Interviewer: A tryptophan lies among tyrosines and charged side chains on a mostly helical surface of Cmr5, the CRISPR type III-B/RAMP module-associated protein from Bacillales. That surface is the site for a 65-residue minibinder.

The target sequence is: MKLIQHHYAEKAYQHVMNAKTNEENFSNQYGQLCHRFASMILTNGLRLTITFFEAKSKKGNAYQQFVQDIKETLDIQGDWSASNRNYLIKSRQALSASVWLKRYAESILKVEQGAENVEDIQ

The starting binder is: SNGNIKLTEKEYQRALISLHVGLHEAVDEGDEKEIEKLMKAAAKNKRLKEAGKIILRSARKEKKQ

Folding the sequences together gives this model.
């Protein structure tokens, strides 16, 4: 059987495996962000979603790591909010990455969708 | 023979990514023959077999949503 690989499947794997090497509390929080990412993009758009996560970022927390991982996956540097075309491309890439992040959060981190703890958002 | 095939960590990592992609695609397409083939291949390594069971359950749950 031939190996089937997607760029975003590989990137998401690397990021989720790195999150797994942290303590359980961190990996649970990271996994919940994995589950929320796509819905937040669809509701608020990519720019506001990242801005929200940046506002919640603190040294060593899951928000900071998740933002860093997403920026790496999307190759975001400096002002990425330029043209509508670049924004649409990045948004489609983010949604593609989010599919794999959700799958790996469930299978690797063992964090289930719909089993979220409300306090993890605050 | 059908013993447990040993994998390096790098080989396991690539096999696991491939298994995630393959099982989700096969479940999405309803291709039960491909699912059986992938699970049979995964069963050659104990870690990969157990991972495949988890992936398959997750993929089927996702499709039903």
């Amino acid at each position: 059987m031939k190996l089937i690989q997607h760029h975003y499947a590989e990137k998401a794997y690397q990021h989720v495996m790195n999150a797994k090497t942290n303590e359980e509390n961190f990996s649970n929080q990271y996994g919940q962000l994995c589950h929320r990412f796509a819905s937040m993009i669809l509701t608020n758009g990519l720019r506001l979603t990242i801005t929200f996560f940046e506002a919640k970022s603190k040294k060593g927390n899951a928000y900071q790591q998740f933002v860093q991982d997403i920026k790496e996956t999307l190759d975001i540097q400096g002002d990425w909010s330029a043209s509508n075309r670049n924004y649409l491309i990045k948004s489609r890439q983010a949604l593609s990455a989010s599919v794999w992040l959700k799958r790996y959060a469930e299978s690797i981190l063992k964090v289930e969708q719909g089993a979220e703890n409300v306090e993890d958002i605050q | 023979s059908n013993g447990n095939i040993k994998l390096t960590e790098k080989e396991y990592q690539r096999a696991l990514i491939s298994l995630h992609v393959g099982l989700h695609e096969a479940v999405d397409e309803g291709d039960e023959k491909e699912i059986e083939k992938l699970m049979k291949a995964a069963a050659k390594n104990k870690r990969l077999k157990e991972a495949g069971k988890i992936i398959l359950r997750s993929a089927r749950k996702e499709k039903k949503q």

How should we read the comparisons?

Designer: Every structure and outcome here is computed, and none is measured. Each variant makes one substitution in the baseline, meaning the best design so far, and is judged against it.

Interviewer: What happens with H24Y, in the binder's first helix?

Designer: It scores above the start and becomes the baseline. The binder's His24 rests against the target's Arg103 and hydrogen-bonds to it. Tyrosine keeps the packing and gives up the bond. A broader ring may make a better surface for the long arginine side chain, enough to outweigh the lost polar contact.

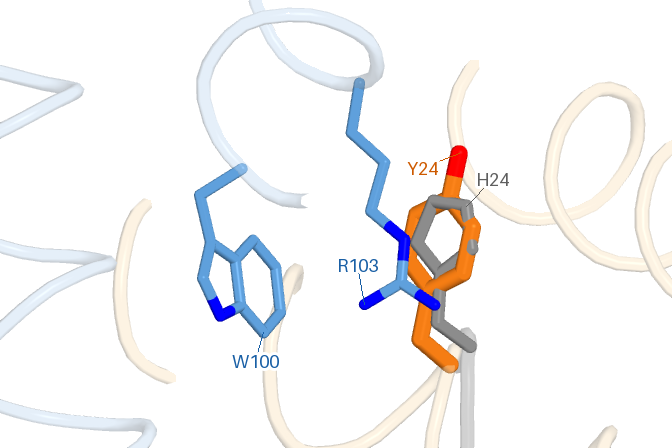
H24Y is shown beside the target's Trp100 and Arg103, with the old side chain gray, the new one orange and target residues blue. Each close-up shows one of several predicted models, with close polar atoms joined by dashes; the text counts only contacts that most of the models share.

Interviewer: What about E62K, in the third helix?

Designer: Computed binding goes down sharply. The binder's Glu62 forms a salt bridge with the target's Arg103, and with lysine there the binder has no reliable predicted placement. The likely cause is the charge reversal, which removes an attraction and brings two positive groups together. Glu62 stays.

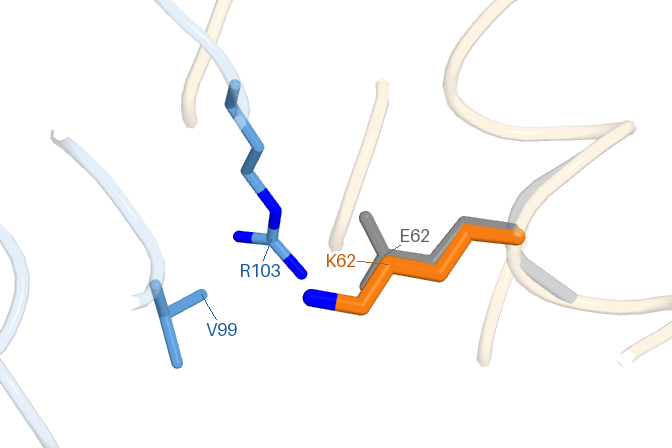
The E62K variant is laid onto the earlier design's pose, near the target's Val99 and Arg103.

Interviewer: Back in the first helix, how does H20M fare?

Designer: It scores below the baseline. The binder's His20 lies against the target's Tyr104 and hydrogen-bonds to its Ser107. Methionine offers a flexible, greasy chain that is poor at hydrogen bonding, which may be the trouble. The modelled complex is too uncertain to show what it touches.

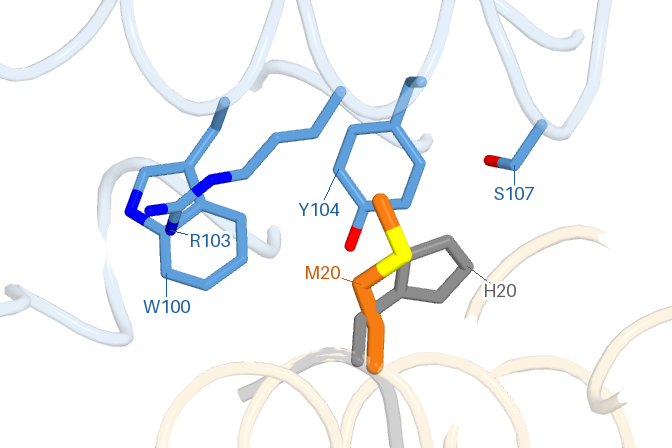
H20M is shown with the target's Trp100, Arg103, Tyr104 and Ser107.

Interviewer: And lysine at the same position, H20K?

Designer: The predicted effect is strongly negative. Again, no trustworthy arrangement replaces the histidine's contacts with the target's Tyr104 and Ser107. A long, charged side chain is costly to shield from water without a partner, so I infer that it suits this aromatic patch poorly.

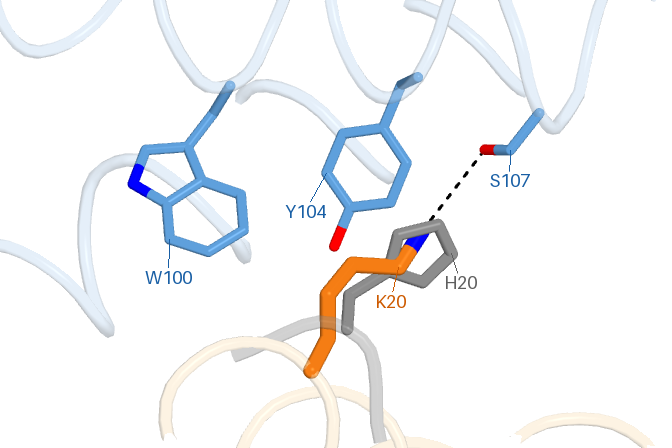
H20K appears next to the target's Trp100, Tyr104 and Ser107.

Interviewer: E25I trades an acid for a branched hydrocarbon in that helix. What follows?

Designer: The variant scores far below the baseline. The binder's Glu25 has no consistent target contact at this stage, and the isoleucine variant cannot be placed with confidence, so the contacts don't explain the drop. Losing a negative charge near the target's Lys2 is one possibility.

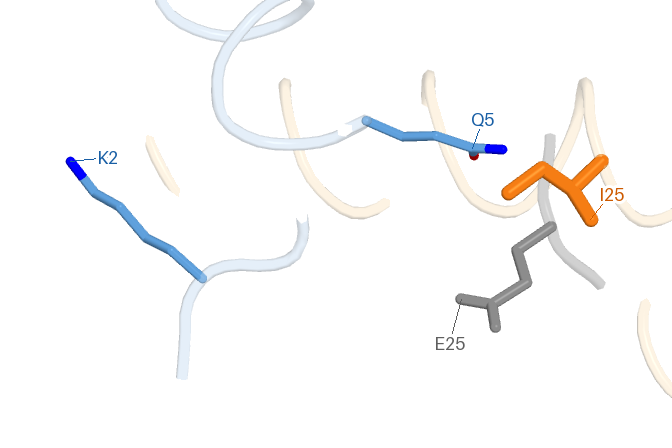
E25I is drawn with the target's Lys2 and Gln5.

Interviewer: What does I17S do, also in the first helix?

Designer: Computed binding goes down. The binder's Ile17 covers the target's Ala9, Glu10 and Tyr13, whereas serine reaches only Tyr13. The binder shifts, its Gln13 and Glu25 gaining hydrogen bonds to the target's Tyr13 and His6 respectively, and its His20 meeting the target's Ile108. Those additions apparently fail to repay the lost nonpolar packing.

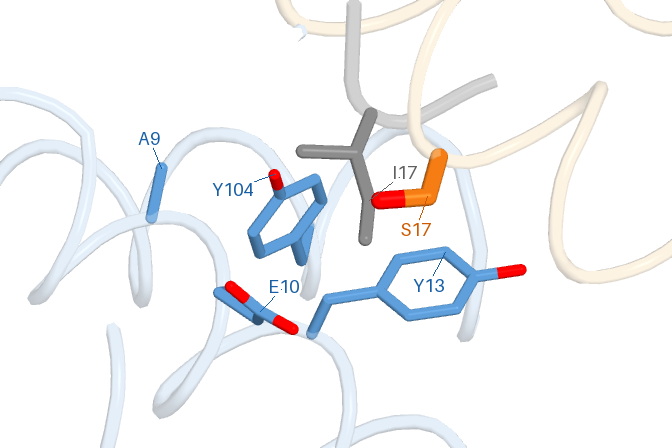
I17S is shown among the target's Ala9, Glu10, Tyr13 and Tyr104.

Interviewer: How does alanine compare there, in I17A?

Designer: It also scores below the baseline, so Ile17 remains. The isoleucine's fit against the target's Ala9, Glu10 and Tyr13 gives way to an uncertain docking. Alanine is nonpolar and favors helices, which suggests that this position needs bulk as well.

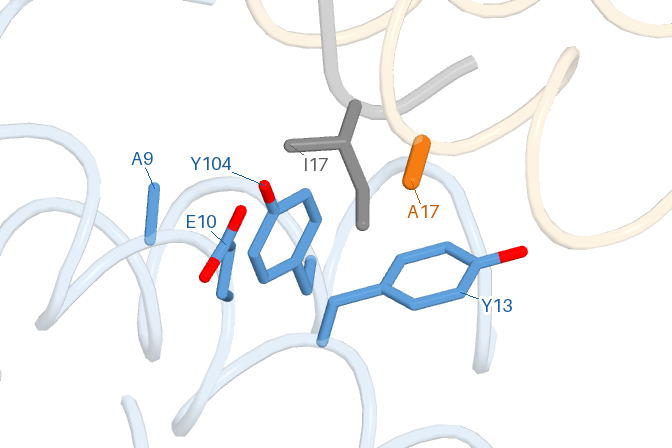
I17A is viewed against the target's Ala9, Glu10, Tyr13 and Tyr104.

Interviewer: What is the result for H20S?

Designer: Computed binding goes up a great deal, and Ser20 joins Tyr24 in the baseline. Serine still nestles against the target's Tyr104 and now hydrogen-bonds to it, in place of the histidine's bond to Ser107. The binder's Ile17 also reaches the target's His6. A small side chain with a hydroxyl may let the helix sit more snugly, which neither methionine nor lysine would allow.

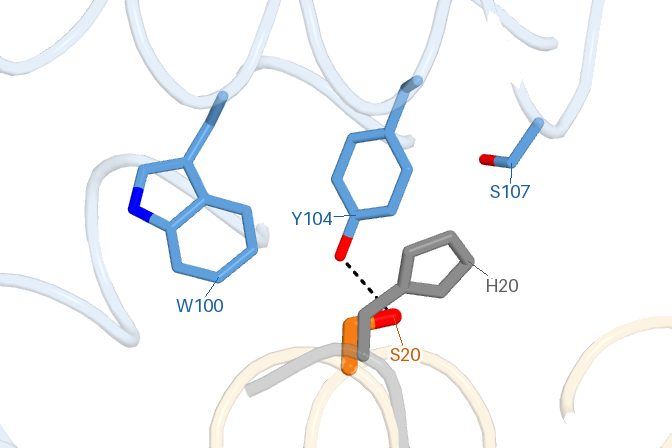
H20S is shown with the target's Trp100, Tyr104 and Ser107.

Interviewer: From that baseline, what comes of S20N?

Designer: It scores far lower. Asparagine loses the serine's bond and packing with the target's Tyr104 and leans on Trp100 instead. Elsewhere, the binder's Val21 gains contact with the target's His6, while its Ile54 leaves the target's Ser107. Polarity alone seems insufficient, and the reach of the polar group probably matters.

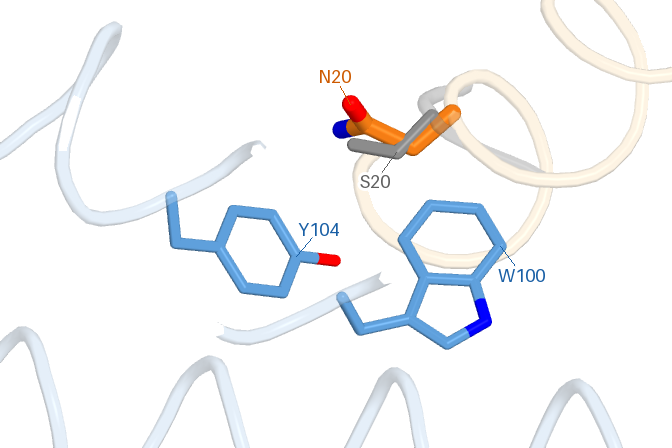
S20N appears beside the target's Trp100 and Tyr104.

Interviewer: And putting proline into the first helix, with I17P?

Designer: The predicted effect is large and negative. Proline keeps the isoleucine's contacts with the target's Ala9 and Glu10 but loses His6 and Tyr13, although the binder's Val21 picks up His6. Like serine and alanine, it offers less reach. It also lacks the backbone hydrogen that a helix uses for bonding, which may add strain.

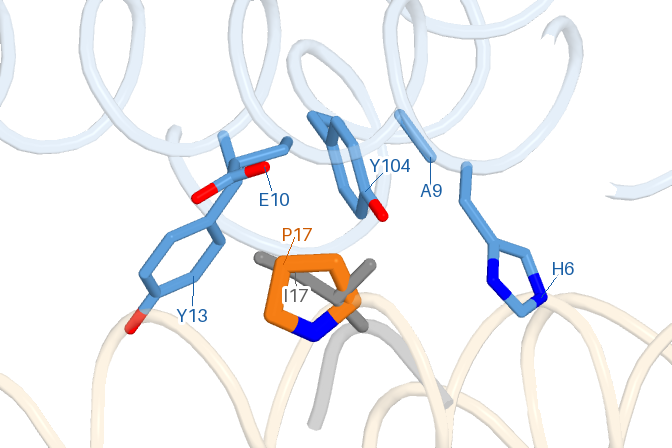
I17P is drawn with the target's His6, Ala9, Glu10, Tyr13 and Tyr104.

Interviewer: Where does S20A land?

Designer: Far below the baseline. Alanine only grazes the target's Trp100 and Tyr104, and the hydrogen bond to Tyr104 is gone. The binder's Val21 again gains the target's His6, without rescuing the result. Since alanine is serine without the hydroxyl, this suggests that Ser20 owes much to that group, beyond being small.

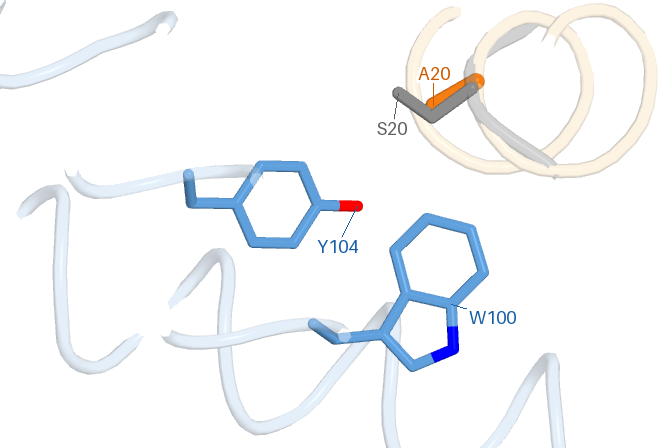
S20A is shown near the target's Trp100 and Tyr104.

Interviewer: What happens with Y24N?

Designer: Computed binding goes down. In this baseline, the binder's Tyr24 lies across the target's Trp100 and Arg103. Asparagine still touches Trp100 but exchanges the packing against Arg103 for a hydrogen bond. The binder also loses the salt bridges from Lys61 to the target's Glu112 and from Glu62 to the target's Arg103, plus Ile17's contact with the target's Ala9. Its Arg47 comes near the target's like-charged Lys20, too. The cost may therefore extend well beyond the missing ring.

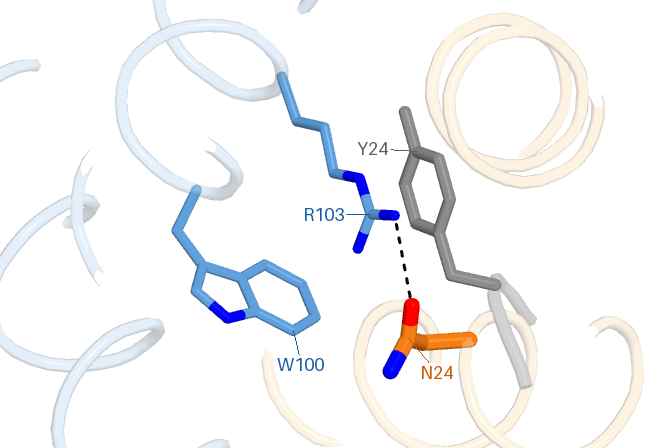
Y24N appears with the target's Trp100 and Arg103.

Interviewer: Over in the third helix, what does S58L do?

Designer: The predicted effect is positive, and Leu58 is carried forward. The binder's Ser58 hardly reaches the target's Glu106, while leucine settles against both Glu106 and Ser107. The binder's Ile54 loses its contact with Ser107. Even polar residues have carbon surfaces to pack against, and leucine plausibly fills space that serine leaves open.

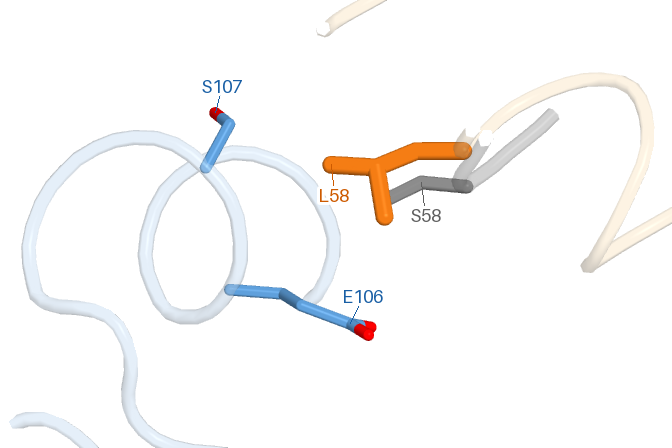
S58L is shown beside the target's Glu106 and Ser107.

Interviewer: Y24H restores the starting residue. How does it do in this setting?

Designer: It scores below the baseline, so Tyr24 stays. Histidine touches the target's Trp100 and Arg103 as tyrosine does and adds a hydrogen bond to Arg103, while the binder's Ile54 regains the target's Ser107. Both histidine and asparagine make that bond and trail tyrosine, so a broad aromatic surface appears to be worth more here.

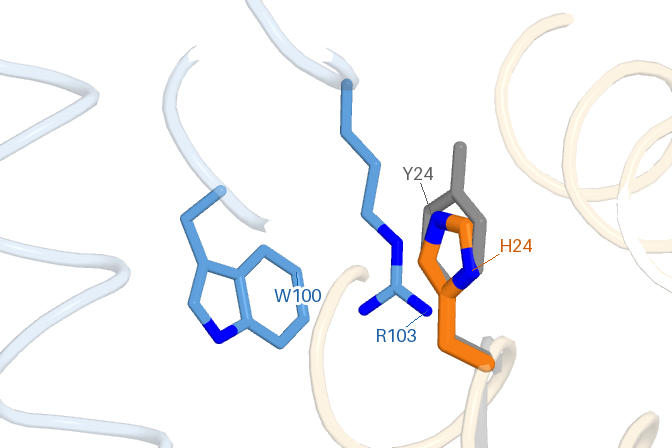
Y24H is drawn next to the target's Trp100 and Arg103.

Interviewer: What about K61Y, in the third helix?

Designer: Computed binding goes down steeply. The binder's Lys61 forms a salt bridge with the target's Glu106, and tyrosine finds no lasting partner. The binder's Ile54 returns to the target's Ser107, evidently to little benefit. A flexible, positive side chain probably suits this acidic spot better than a neutral ring.

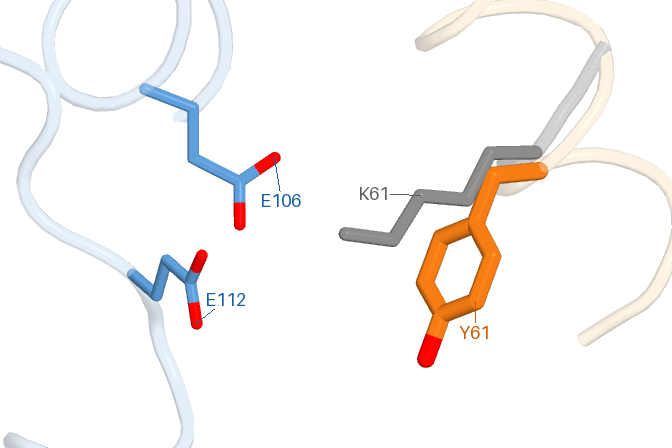
K61Y is shown with the target's Glu106 and Glu112.

Interviewer: And V21N, in the first helix?

Designer: That variant scores far below the baseline. The binder's Val21 sits against the target's Gln5 and Trp100 at this stage, and with asparagine no dependable binding geometry emerges. I infer that an amide, which needs hydrogen-bond partners, is a poor replacement for a compact hydrocarbon beside the tryptophan ring.

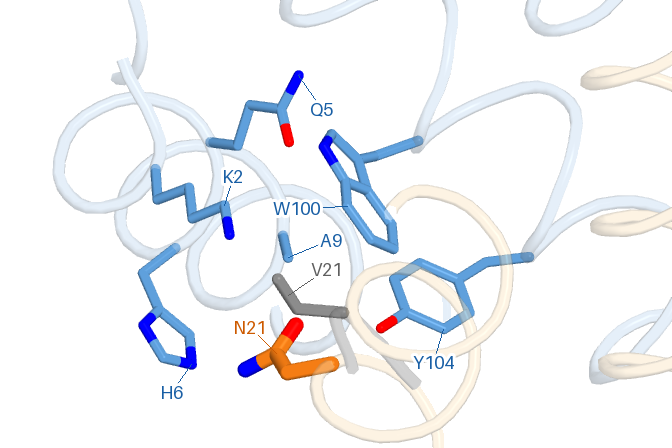
V21N appears among the target's Lys2, Gln5, His6, Ala9, Trp100 and Tyr104.

Interviewer: How does L16Y fare, in the same helix?

Designer: Computed binding goes up, and Tyr16 enters the baseline. Leucine touches only the target's Tyr13. Tyrosine keeps that contact, extends to Tyr104 and Ile108, and hydrogen-bonds to Ser107. The binder's Ile54 also regains Ser107, while its Lys61 loses the salt bridge to the target's Glu106. The gain plausibly comes from a ring long enough to span target helices, with a hydroxyl that can find a partner.

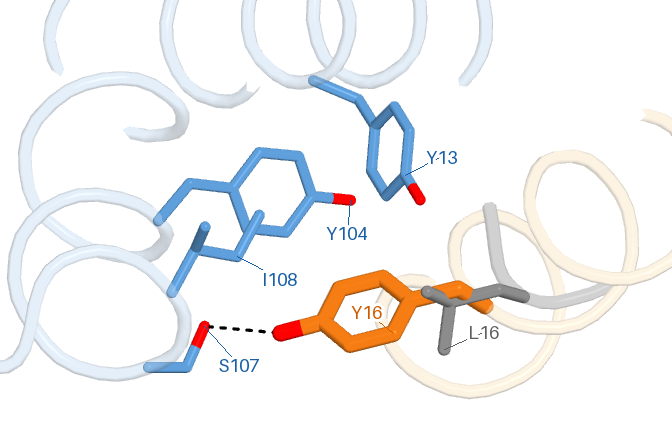
L16Y is shown with the target's Tyr13, Tyr104, Ser107 and Ile108.

Interviewer: What does Q13S do, a turn earlier in the helix?

Designer: The predicted effect is about neutral, and the baseline keeps Gln13. Glutamine and serine both rest against the target's Tyr13, so the longer side chain seems to add little.

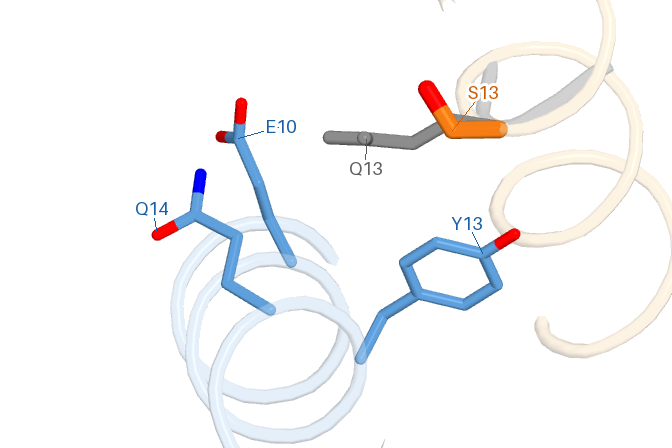
Q13S is drawn beside the target's Glu10, Tyr13 and Gln14.

Interviewer: And next to it, Y12F?

Designer: It scores about level with the baseline, so Tyr12 is retained. Either ring merely brushes the target's Tyr13, which fits a hydroxyl with little role at the interface.

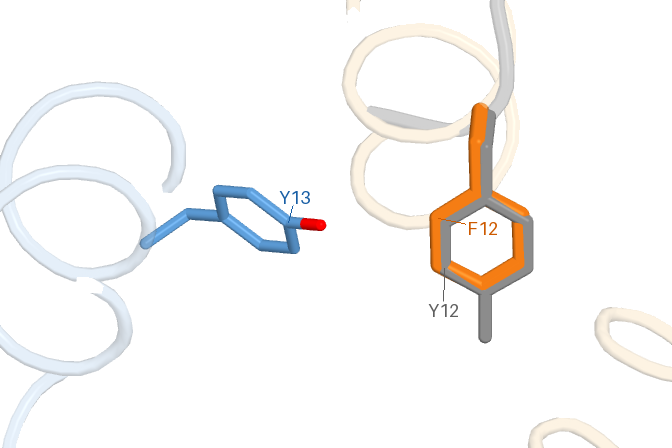
Y12F appears near the target's Tyr13.

Interviewer: Which design comes out best overall?

Designer: The one combining L16Y, H20S, H24Y and S58L. It scores far above the start, and its interface is predicted with confidence.

Its sequence is: SNGNIKLTEKEYQRAYISLSVGLYEAVDEGDEKEIEKLMKAAAKNKRLKEAGKIILRLARKEKKQ

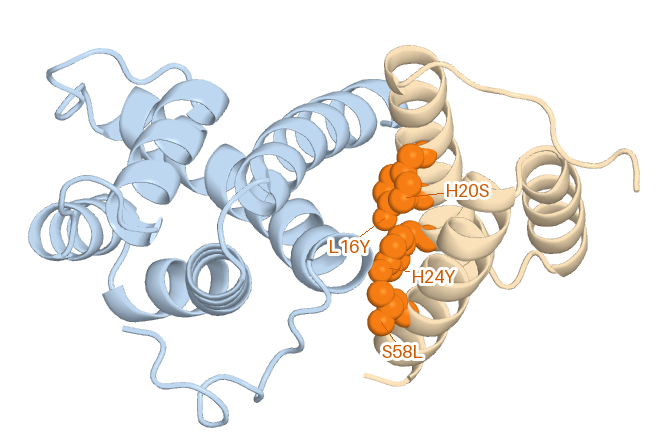
The whole final complex is shown with the target pale blue, the binder pale orange and the side chains that differ from the start as orange spheres.

Interviewer: So what does this target want from a binder?

Designer: The predictions favor a first helix with substantial packing groups around one small polar residue. That residue is Ser20, hydrogen-bonded to the target's Tyr104. On one side, the binder's Tyr16 spans the target's Tyr13, Tyr104 and Ile108 and bonds to Ser107, while its Ile17 supplies nonpolar bulk against the target's His6, Ala9, Glu10 and Tyr13. On the other, the binder's Val21 meets the target's His6 and Trp100, and its Tyr24 lays a broad ring across Trp100 and Arg103.

From the third helix, they favor the nonpolar Leu58 against the target's Glu106 and Ser107, with Ile54 alongside, and an acidic Glu62 paired with the target's Arg103. The binder's Glu25, which forms a salt bridge with the target's Lys2 in the final model, is worth keeping. So is its Lys61, with the caveat that its salt bridge is absent from that model. Binder positions 12 and 13 tolerate the substitutions tried.

The predictions disfavor a larger side chain or a missing hydroxyl at binder position 20, small residues or proline at 17, an amide at 21, and removing or reversing the charges at 25, 61 and 62. At 24, they favor keeping the tyrosine ring over trading it for an extra hydrogen bond.